# Substitutions in a minibinder against ubiquitin-like-specific protease 1A

The target, ubiquitin-like-specific protease 1A from Apostasia shenzhenica: MKSWKSKSLFYLKDISEASIAAADFLMAPIHNKSHWTLLVCELKSKNWIIYDSIPGQPHKGIVRQLIMALHKECIPFQKLNTKAWSLVSPDVLPRQSNNDDCGIFVIKYMKHLLNCSDSESEWMWRDYLHWQSEMNLFRAEIAYDLIKFGQKLV

The starting minibinder, 66 residues long: MSFFEKIVKATYILLKKYNKNKKQLKIIFVFVDDDLSDEEVEEIKKAIKKVNDFVDEENKKKKKKK

Computed backbone of the complex, before any changes:
């Protein structure tokens, strides 16, 4: 409880009732104890989904605490009763085979979810269990995009 | 560039580059660690602001092309 400090939620723009009602997804990259996971709220299905690239990692406890904190801090989540929504984890999911790539897996999960249709849940993951072998190329793609992005910020 | 800043920037690049299904998306960044310094937190906030400004500028360019 007291570990929830002002540092826990850095980007809460447009958490209004109108913006939540219009949204298909809320995505929350989470960093805890040197590990990255992705929490997704599917607003139309009223589900919370956690994506964790390390098999057997027990992030559900901290994610449940976050869901409660968001409900406590944000009126739109209170009005929707989001703390009562299911928290699920996909059984079939691309996983990392090392200890180093959890952040890059979070980025790739987000990319995939942006590209898939709403009706293609668990079946869409079964074809992607090889992602670990693609991470060097994906890292290079992201590095190129970050350089291009940084040039525009100067 | 810290890894937190890289994650924030990569997230917004993904939103612009790969949201082909035009999904309405909101993103929250969550850091549940006690070991970040106040200086590190401020650098992350600055990175988020730079990304927001970049996205706003890119959205202006898209409207101009239309």
């Amino acid at each position: 409880m007291k570990s929830w400090k002002s540092k826990s939620l850095f980007y809460l723009k447009d958490i209004s009732e109108a913006s939540i009602a219009a949204a298909d997804f809320l995505m929350a990259p989470i960093h805890n104890k040197s590990h990255w996971t992705l929490l997704v709220c599917e607003l139309k299905s009223k589900n919370w989904i956690i994506y964790d690239s390390i098999p057997g990692q027990p992030h559900k406890g901290i994610v449940r605490q976050l869901i409660m904190a968001l409900h406590k801090e944000c009126i739109p989540f209170q009005k929707l009763n989001t703390k009562a929504w299911s928290l699920v984890s996909p059984d079939v999911l691309p996983r990392q085979s090392n200890n180093d790539d959890c952040g890059i897996f979070v980025i790739k999960y987000m990319k995939h979810l942006l590209n898939c249709s709403d009706s293609e849940s668990e079946w869409m993951w079964r074809d992607y269990l090889h992602w670990q072998s693609e991470m060097n190329l994906f890292r290079a793609e992201i590095a190129y995009d970050l350089i291009k992005f940084g040039q525009k910020l100067v | 560039m810290s890894f937190f800043e890289k994650i924030v920037k990569a997230t917004y690049i993904l939103l612009k580059k790969y949201n082909k299904n035009k999904k309405q998306l909101k993103i929250i960044f969550v850091f549940v660690d006690d070991d970040l310094s106040d200086e590190e937190v401020e650098e992350i906030k600055k990175a988020i602001k730079k990304v927001n400004d970049f996205v706003d500028e890119e959205n202006k360019k898209k409207k101009k092309k239309k």

The binder's first helix lies against target W36, I107, M110, K111, D145, L146 and F149. A loop then passes target L114 and leads into two short strands, which pair with the target backbone from F25 to H31. A second helix rests near target Y11.

All structures and binding outcomes here are computed, and none has been tested by experiment. Each mutant is compared with the template, the best design up to that point. Names such as W36 always denote target residues, while binder residues are given by position.

## L to W at position 36

Tryptophan in this binder loop is predicted to be deleterious. The leucine only grazes target K7, whereas the indole ring reaches H31, and binder position 28 picks up I15. These added contacts do not explain the decline, and the leucine stays.

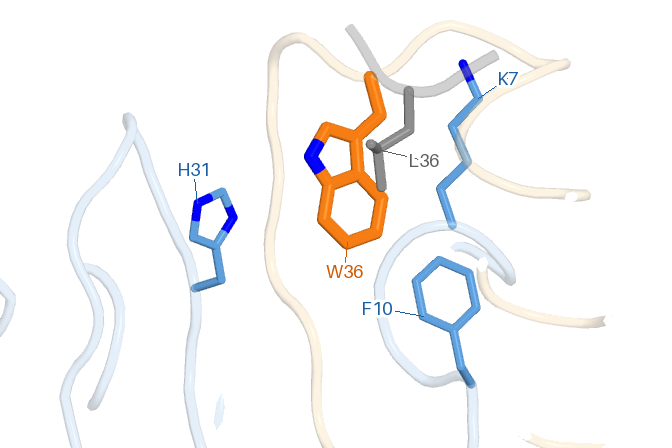
L to W at position 36 near target K7, F10 and H31, with the old side chain gray, the new one orange and target residues blue. Throughout, dashed lines are the polar contacts of just the one model drawn; the discussion ignores those that don't recur across predictions.

## I to V at position 7, F to M at 29, V to L at 32, N to F at 52

This mutant is predicted to bind far worse and cannot be placed reliably on the target. In the template, position 7 rests on W36 and I107, position 29 on P29, and position 32 among W4, N32 and I62, while position 52 hardly reaches the target. With no trustworthy pose, no single substitution can be blamed, and all are dropped.

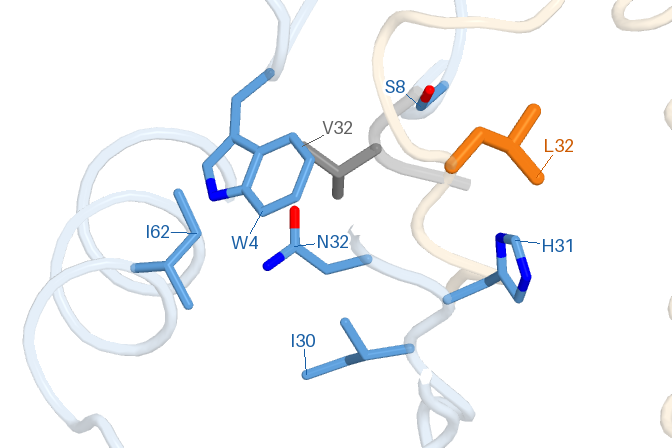
V to L at position 32, with target W4, H31, N32 and I62.

## K to E at position 17, Q to E at 24, I to V at 27, V to F at 51

Together these substitutions are expected to reduce affinity. The lysine at 17 forms salt bridges with target E141 and D145, which glutamate cannot do, so the charge reversal is a plausible cause. However, position 51 also loses its contact with F149. Position 24 keeps its backbone hydrogen bonds, and position 27 remains marginal. The template is unchanged.

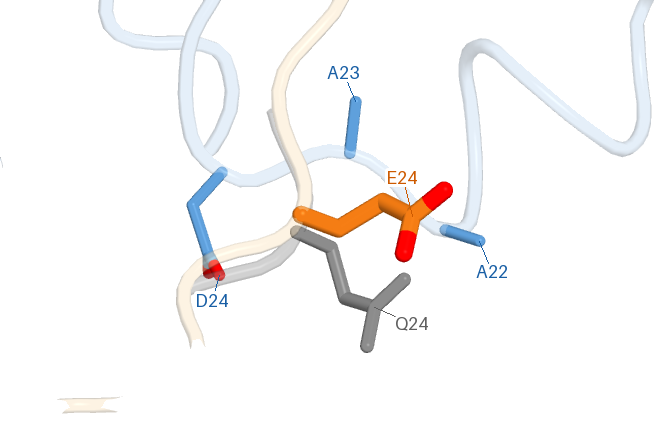
Q to E at position 24 beside target A22, A23 and D24.

## Q to I at position 24

Isoleucine here is expected to enhance affinity greatly. The glutamine lies against target A23, with its backbone hydrogen-bonded to D24 and F25. In the mutant the pose shifts, and the isoleucine settles on the hydrophobic side chains of F25 and L114. Binder position 22 also gains F25, L114 and C116, while position 21 gives up its hydrogen bonds to N115 and C116.

The benefit probably comes from a loop arrangement that covers this nonpolar patch well. This mutant becomes the template.

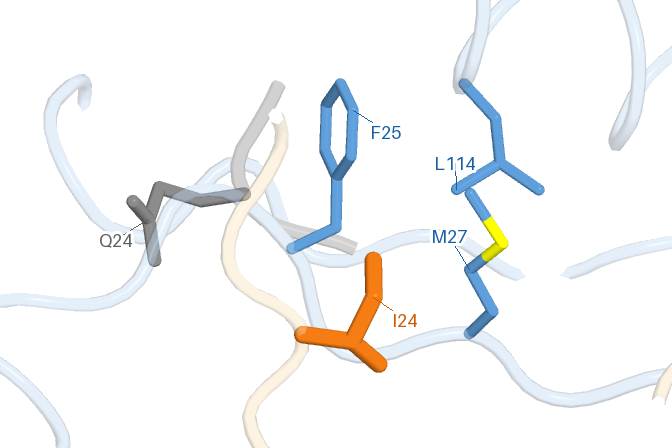
Q to I at position 24 with target F25, M27 and L114, the old binder overlaid on the new pose.

## F to L at position 4, L to A at 15, V to L at 30, F to L at 31

The combination is predicted to be damaging. Position 4 keeps target W36 but loses H31, alanine at 15 no longer reaches L114, and leucine at 31 only brushes W36. Position 30 keeps its partners. The smaller side chains probably cover less of the target, though their separate effects are unknown. None of the substitutions is kept.

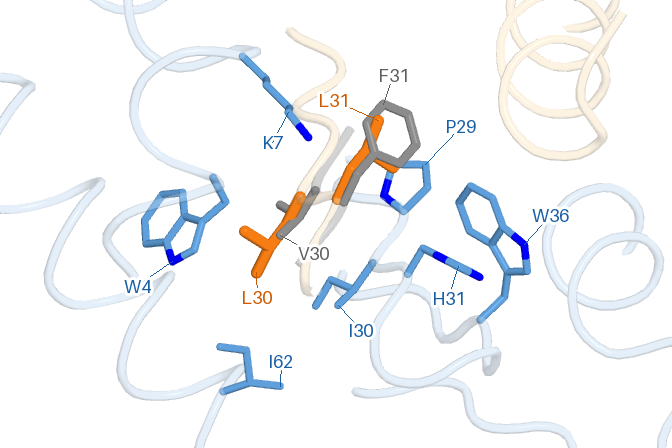
V to L at position 30 and F to L at position 31, with target W4, I30, H31 and W36.

## V to P at position 32

Proline is predicted to be neutral. It has no amide hydrogen, and the valine's backbone pairing with target H31 disappears, as does the contact with W4. The ring still sits against N32 and I62 and now touches H31, which may compensate. With no gain, the template keeps valine.

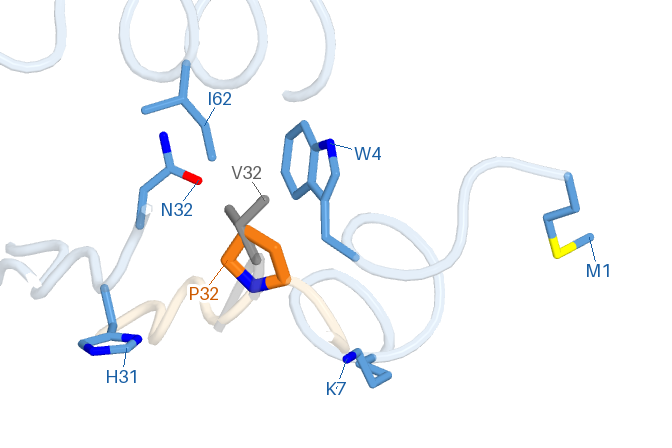
V to P at position 32 among target W4, H31, N32 and I62.

## Y to E at position 18

This mutant is predicted to bind about as well as the template. Tyrosine leans on target K111, and glutamate keeps that contact while adding a salt bridge to it and a hydrogen bond to N115. Meanwhile, binder positions 7 and 14 lose I107. The polar gains may be offset by looser helix packing, and the substitution is not adopted.

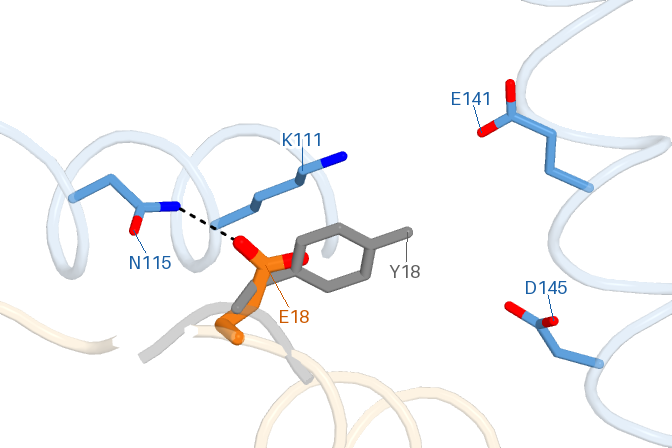
Y to E at position 18 near target K111 and N115.

## I to M at position 24

Methionine is predicted to be strongly deleterious. It leaves target F25 and L114 for A22 and A23, and its backbone bonds to D24 and F25, much as the glutamine's did. Binder position 22 loses F25, L114 and C116.

Hydrophobicity alone is evidently not enough. Glutamine, glutamate and methionine all take the alternative arrangement, which suggests that isoleucine's compact, beta-branched shape matters. It stays in the template.

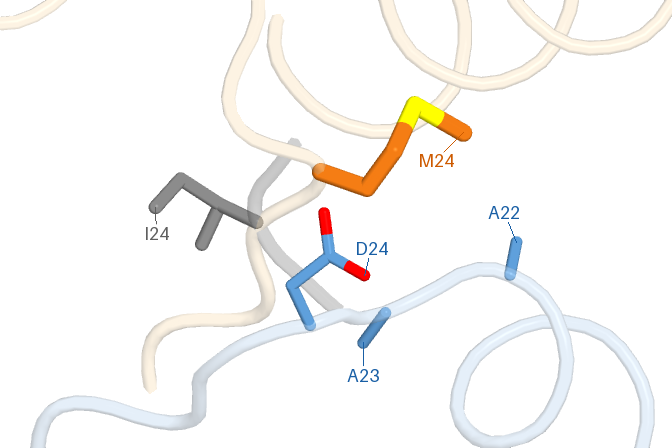
I to M at position 24 with target A22, A23 and D24, the old binder overlaid on the new pose.

## I to F at position 27, V to L at 30, V to I at 32, V to Q at 41

This set is predicted to be advantageous. Phenylalanine at 27 keeps target M27 and reaches M110, although a backbone hydrogen bond to Y11 is lost. Leucine at 30 adds I62 to its contacts with W4, I30 and L66. Isoleucine at 32 keeps the valine's partners and gains a backbone hydrogen bond to H31, while glutamine at 41 eases away from K7.

Slightly larger side chains may fill the hydrophobic surface beside the paired strands more fully, but no one substitution can take the credit. All four enter the template.

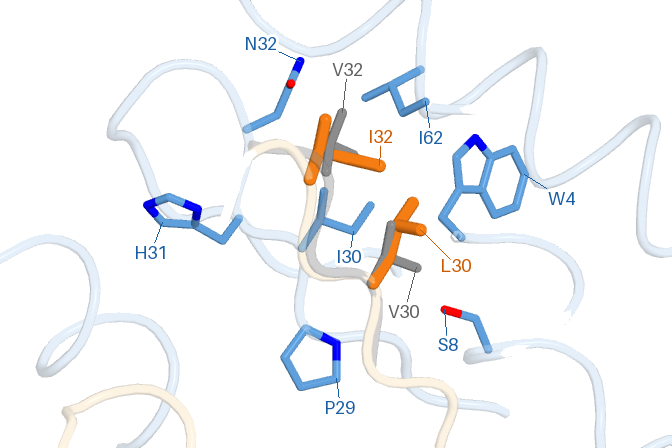
V to L at position 30 and V to I at position 32, with target W4, I30, H31 and I62.

## I to F at position 28

The aromatic ring is predicted to be tolerated, with no clear gain. Like isoleucine, it contacts target S8, L26 and L70 and keeps the backbone pairing with M27. It exchanges A28 for L12, and binder position 27 loses M110. The pocket appears to accept either hydrophobic shape, and isoleucine is retained.

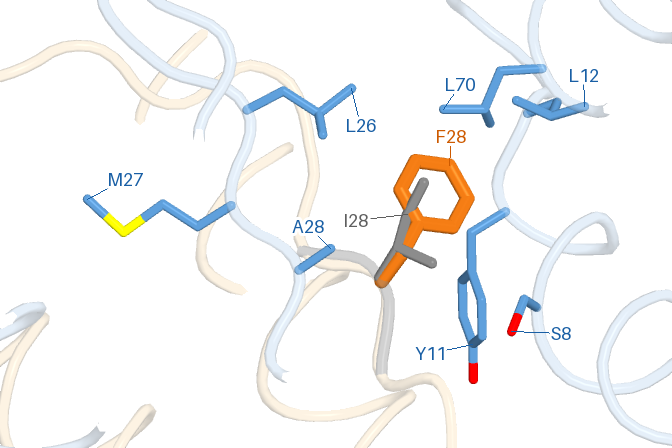
I to F at position 28 among target S8, L12, L26 and L70.

## N to D at position 21, K to L at 22, L to P at 25, I to A at 28

A large loss of affinity is expected for this mutant, and its pose shifts. Position 21, already marginal, leaves the target. Position 22 loses all its contacts, including a hydrogen bond to C116 and a salt bridge with D118. Leucine at 25 occupies a pocket that includes I15, I20, L26, L43 and F77, whereas proline touches only F25 and cannot pair with its backbone. Alanine at 28 keeps only its backbone pairing with M27.

Emptying the hydrophobic pockets is a likely cause, though the losses cannot be separated. The mutant is discarded.

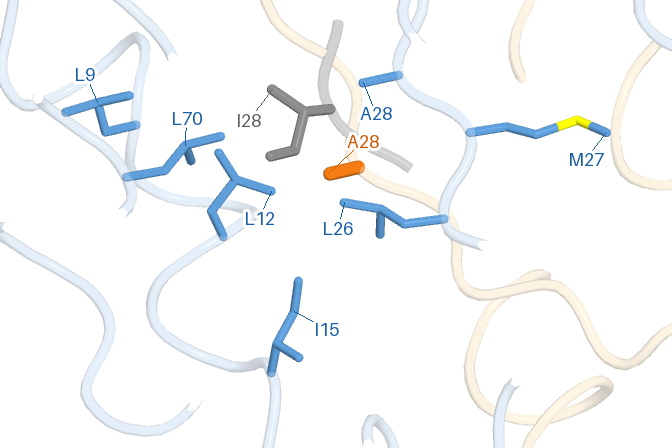
I to A at position 28, with target L26, M27, A28 and L70.

## N to V at position 52

With valine in the second helix, the design is predicted to bind much worse. Asparagine rests against target Y11, which valine scarcely reaches. Elsewhere, binder positions 25, 28 and 30 lose L26, S8 and W4, respectively. The local change hardly explains so large an effect, so the substitution may disturb how the helix supports the strands. Asparagine stays.

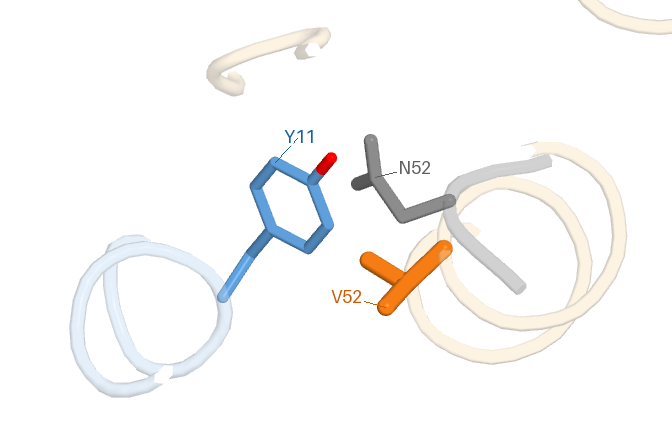
N to V at position 52 next to target Y11.

## K to R at position 9

No real change in affinity is expected. Lysine only skims target L146, and arginine skims L146 and G150. A conservative exchange at the rim of the interface probably has little to alter, and it is not carried forward.

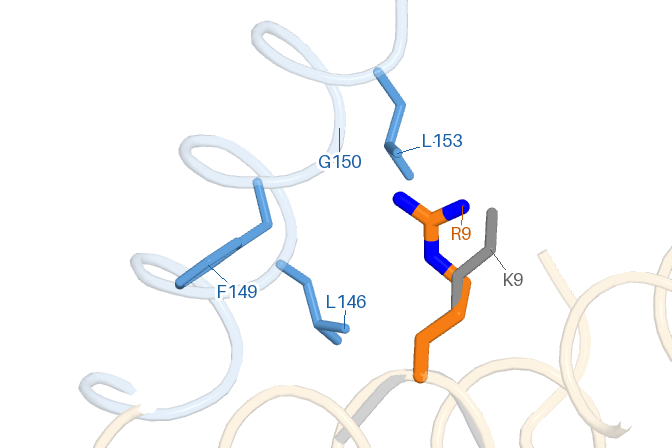
K to R at position 9 near target L146, F149 and G150.

## K to F at position 20

Phenylalanine is predicted to be damaging. The lysine touches target N115, and its backbone pairs with that of L114. The ring lies on both residues, but the backbone pairing is lost, along with the contacts of position 19 with L114 and position 24 with F25. The new packing seems to come at the expense of the loop's fit, so lysine remains.

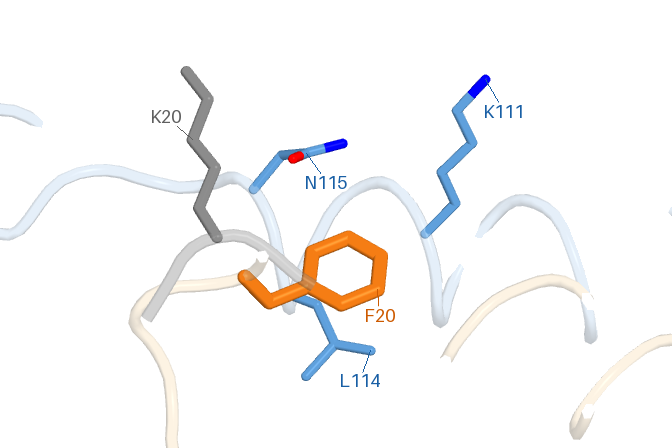
K to F at position 20 beside target L114 and N115.

## N to W at position 19, K to D at 23, K to Y at 26, I to W at 28

Overall these substitutions are predicted to be neutral, although the pose shifts. Position 19 stays on target L114. Tyrosine at 26 adds contacts, including a hydrogen bond to S19, and tryptophan at 28 extends to L12, K13, C74 and F77. Against this, aspartate at 23 loses the lysine's backbone pairing and puts a negative charge near D24.

Binder position 20 also loses its backbone bond to L114, while position 21 gains one. Gains and losses may cancel, and the template stands.

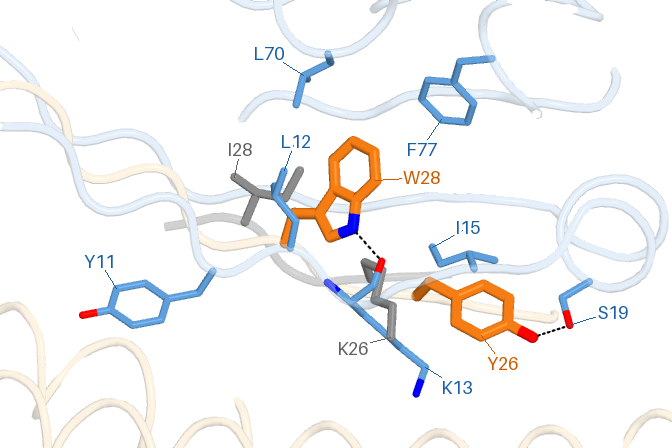
I to W at position 28 and K to Y at position 26, with target L12, K13, S19 and F77.

## I to P at position 32

Proline is again predicted to be tolerated. The isoleucine's backbone hydrogen bonds to target H31 vanish, but packing against W4, N32 and I62 survives, and binder position 33 gains a hydrogen bond to K33. Both proline mutants suggest that pairing is dispensable at this end of the strand. With no improvement, isoleucine is kept.

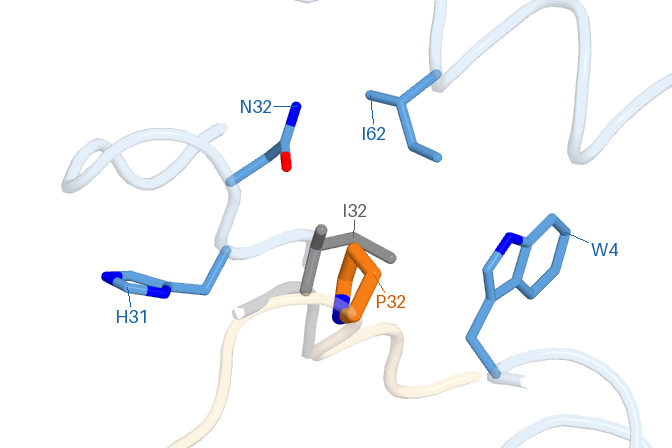
I to P at position 32, with target W4, H31, N32 and I62.

## K to L at position 20, F to W at 31, K to A at 63, K to L at 66

This mutant is predicted to bind worse. Leucine at 20 touches target L114 but loses the backbone pairing, as phenylalanine did. Tryptophan at 31 leaves W36 for K7. Positions 63 and 66 make no lasting contact before or after. Positions 20 and 31 are therefore the likelier causes, and the set is rejected.

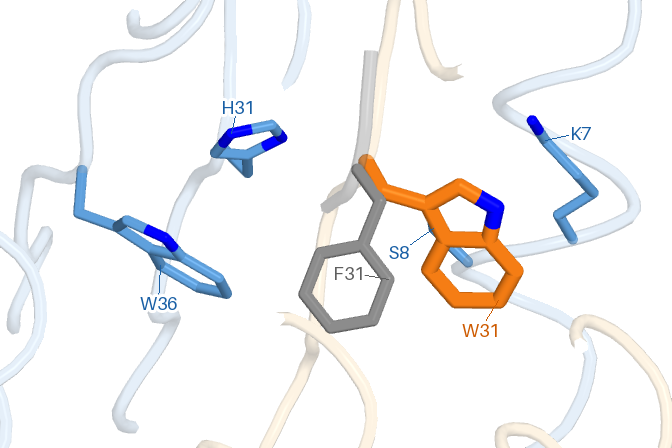
F to W at position 31 near target K7, H31 and W36.

## K to R at position 23

Arginine is predicted to be neutral here. Both side chains lie against target A22 and A23, and both residues make backbone hydrogen bonds to D24 and F25. The exchange preserves the charge and the main-chain interactions, which probably explains the result. Lysine stays.

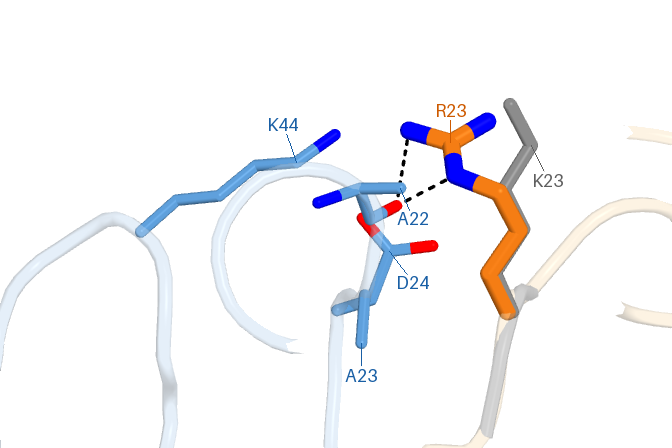
K to R at position 23 beside target A22, A23 and D24.

## D to K at position 56

The charge reversal is expected to leave affinity essentially unchanged. Aspartate makes no stable contact, whereas lysine forms a salt bridge with target D14. A peripheral ion pair competes with water and may contribute little. The substitution is not adopted.

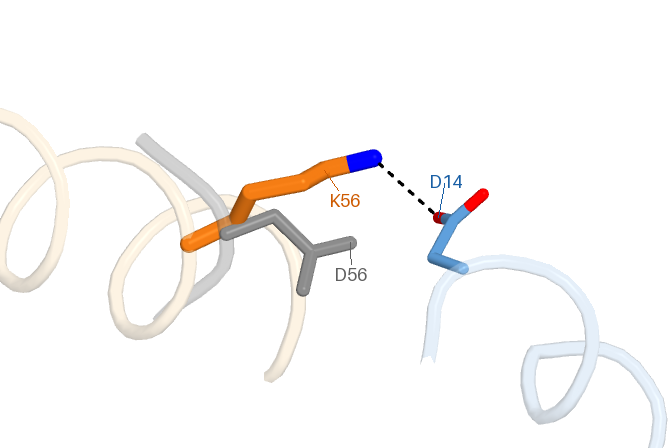
D to K at position 56 with target D14.

## The final design

The best design overall carries Q to I at position 24, I to F at 27, V to L at 30, V to I at 32 and V to Q at 41. It is predicted to bind far better than the starting minibinder, and its interface is modelled with confidence.

Its sequence: MSFFEKIVKATYILLKKYNKNKKILKFIFLFIDDDLSDEEQEEIKKAIKKVNDFVDEENKKKKKKK

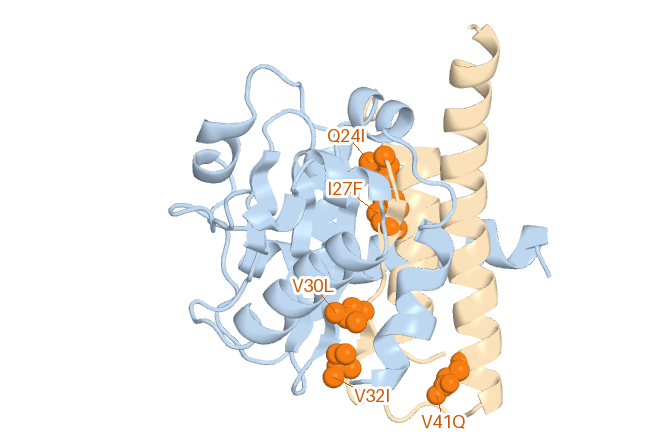
The final complex, with the target pale blue, the binder pale orange and the side chains that differ from the start as orange spheres.

## What this target wants from a binder

The predictions favor an extended binder segment that pairs with the target backbone from D24 to H31 and sets hydrophobic side chains on either side. The clearest preference is for isoleucine at position 24, against F25 and L114. The favored design also has leucine at 25 in the pocket by I20 and F77, phenylalanine at 27 on M27 and M110, and leucine at 30 by I30 and L66. Position 28 accepts isoleucine or phenylalanine near L26 and L70, and position 32 accepts a compact nonpolar residue, even proline.

In the first helix, the models keep phenylalanines at 3 and 4 on W36, which phenylalanine at 31 also covers. Nonpolar residues at 7, 10, 13, 14 and 15 lie along I107, M110, L114 and F149, and lysine at 17 faces D145. Lysines at 20 and 22 hold the loop near L114 and D118, and asparagine at 52 meets Y11.

The predictions argue against methionine or glutamine at 24, phenylalanine at 20, tryptophan at 36 and valine at 52. Shrinking the hydrophobic anchors, replacing phenylalanine at 31 and reversing the charge at 17 also look unfavorable, though these were tested only in combinations. New salt bridges at the rim bring no predicted gain.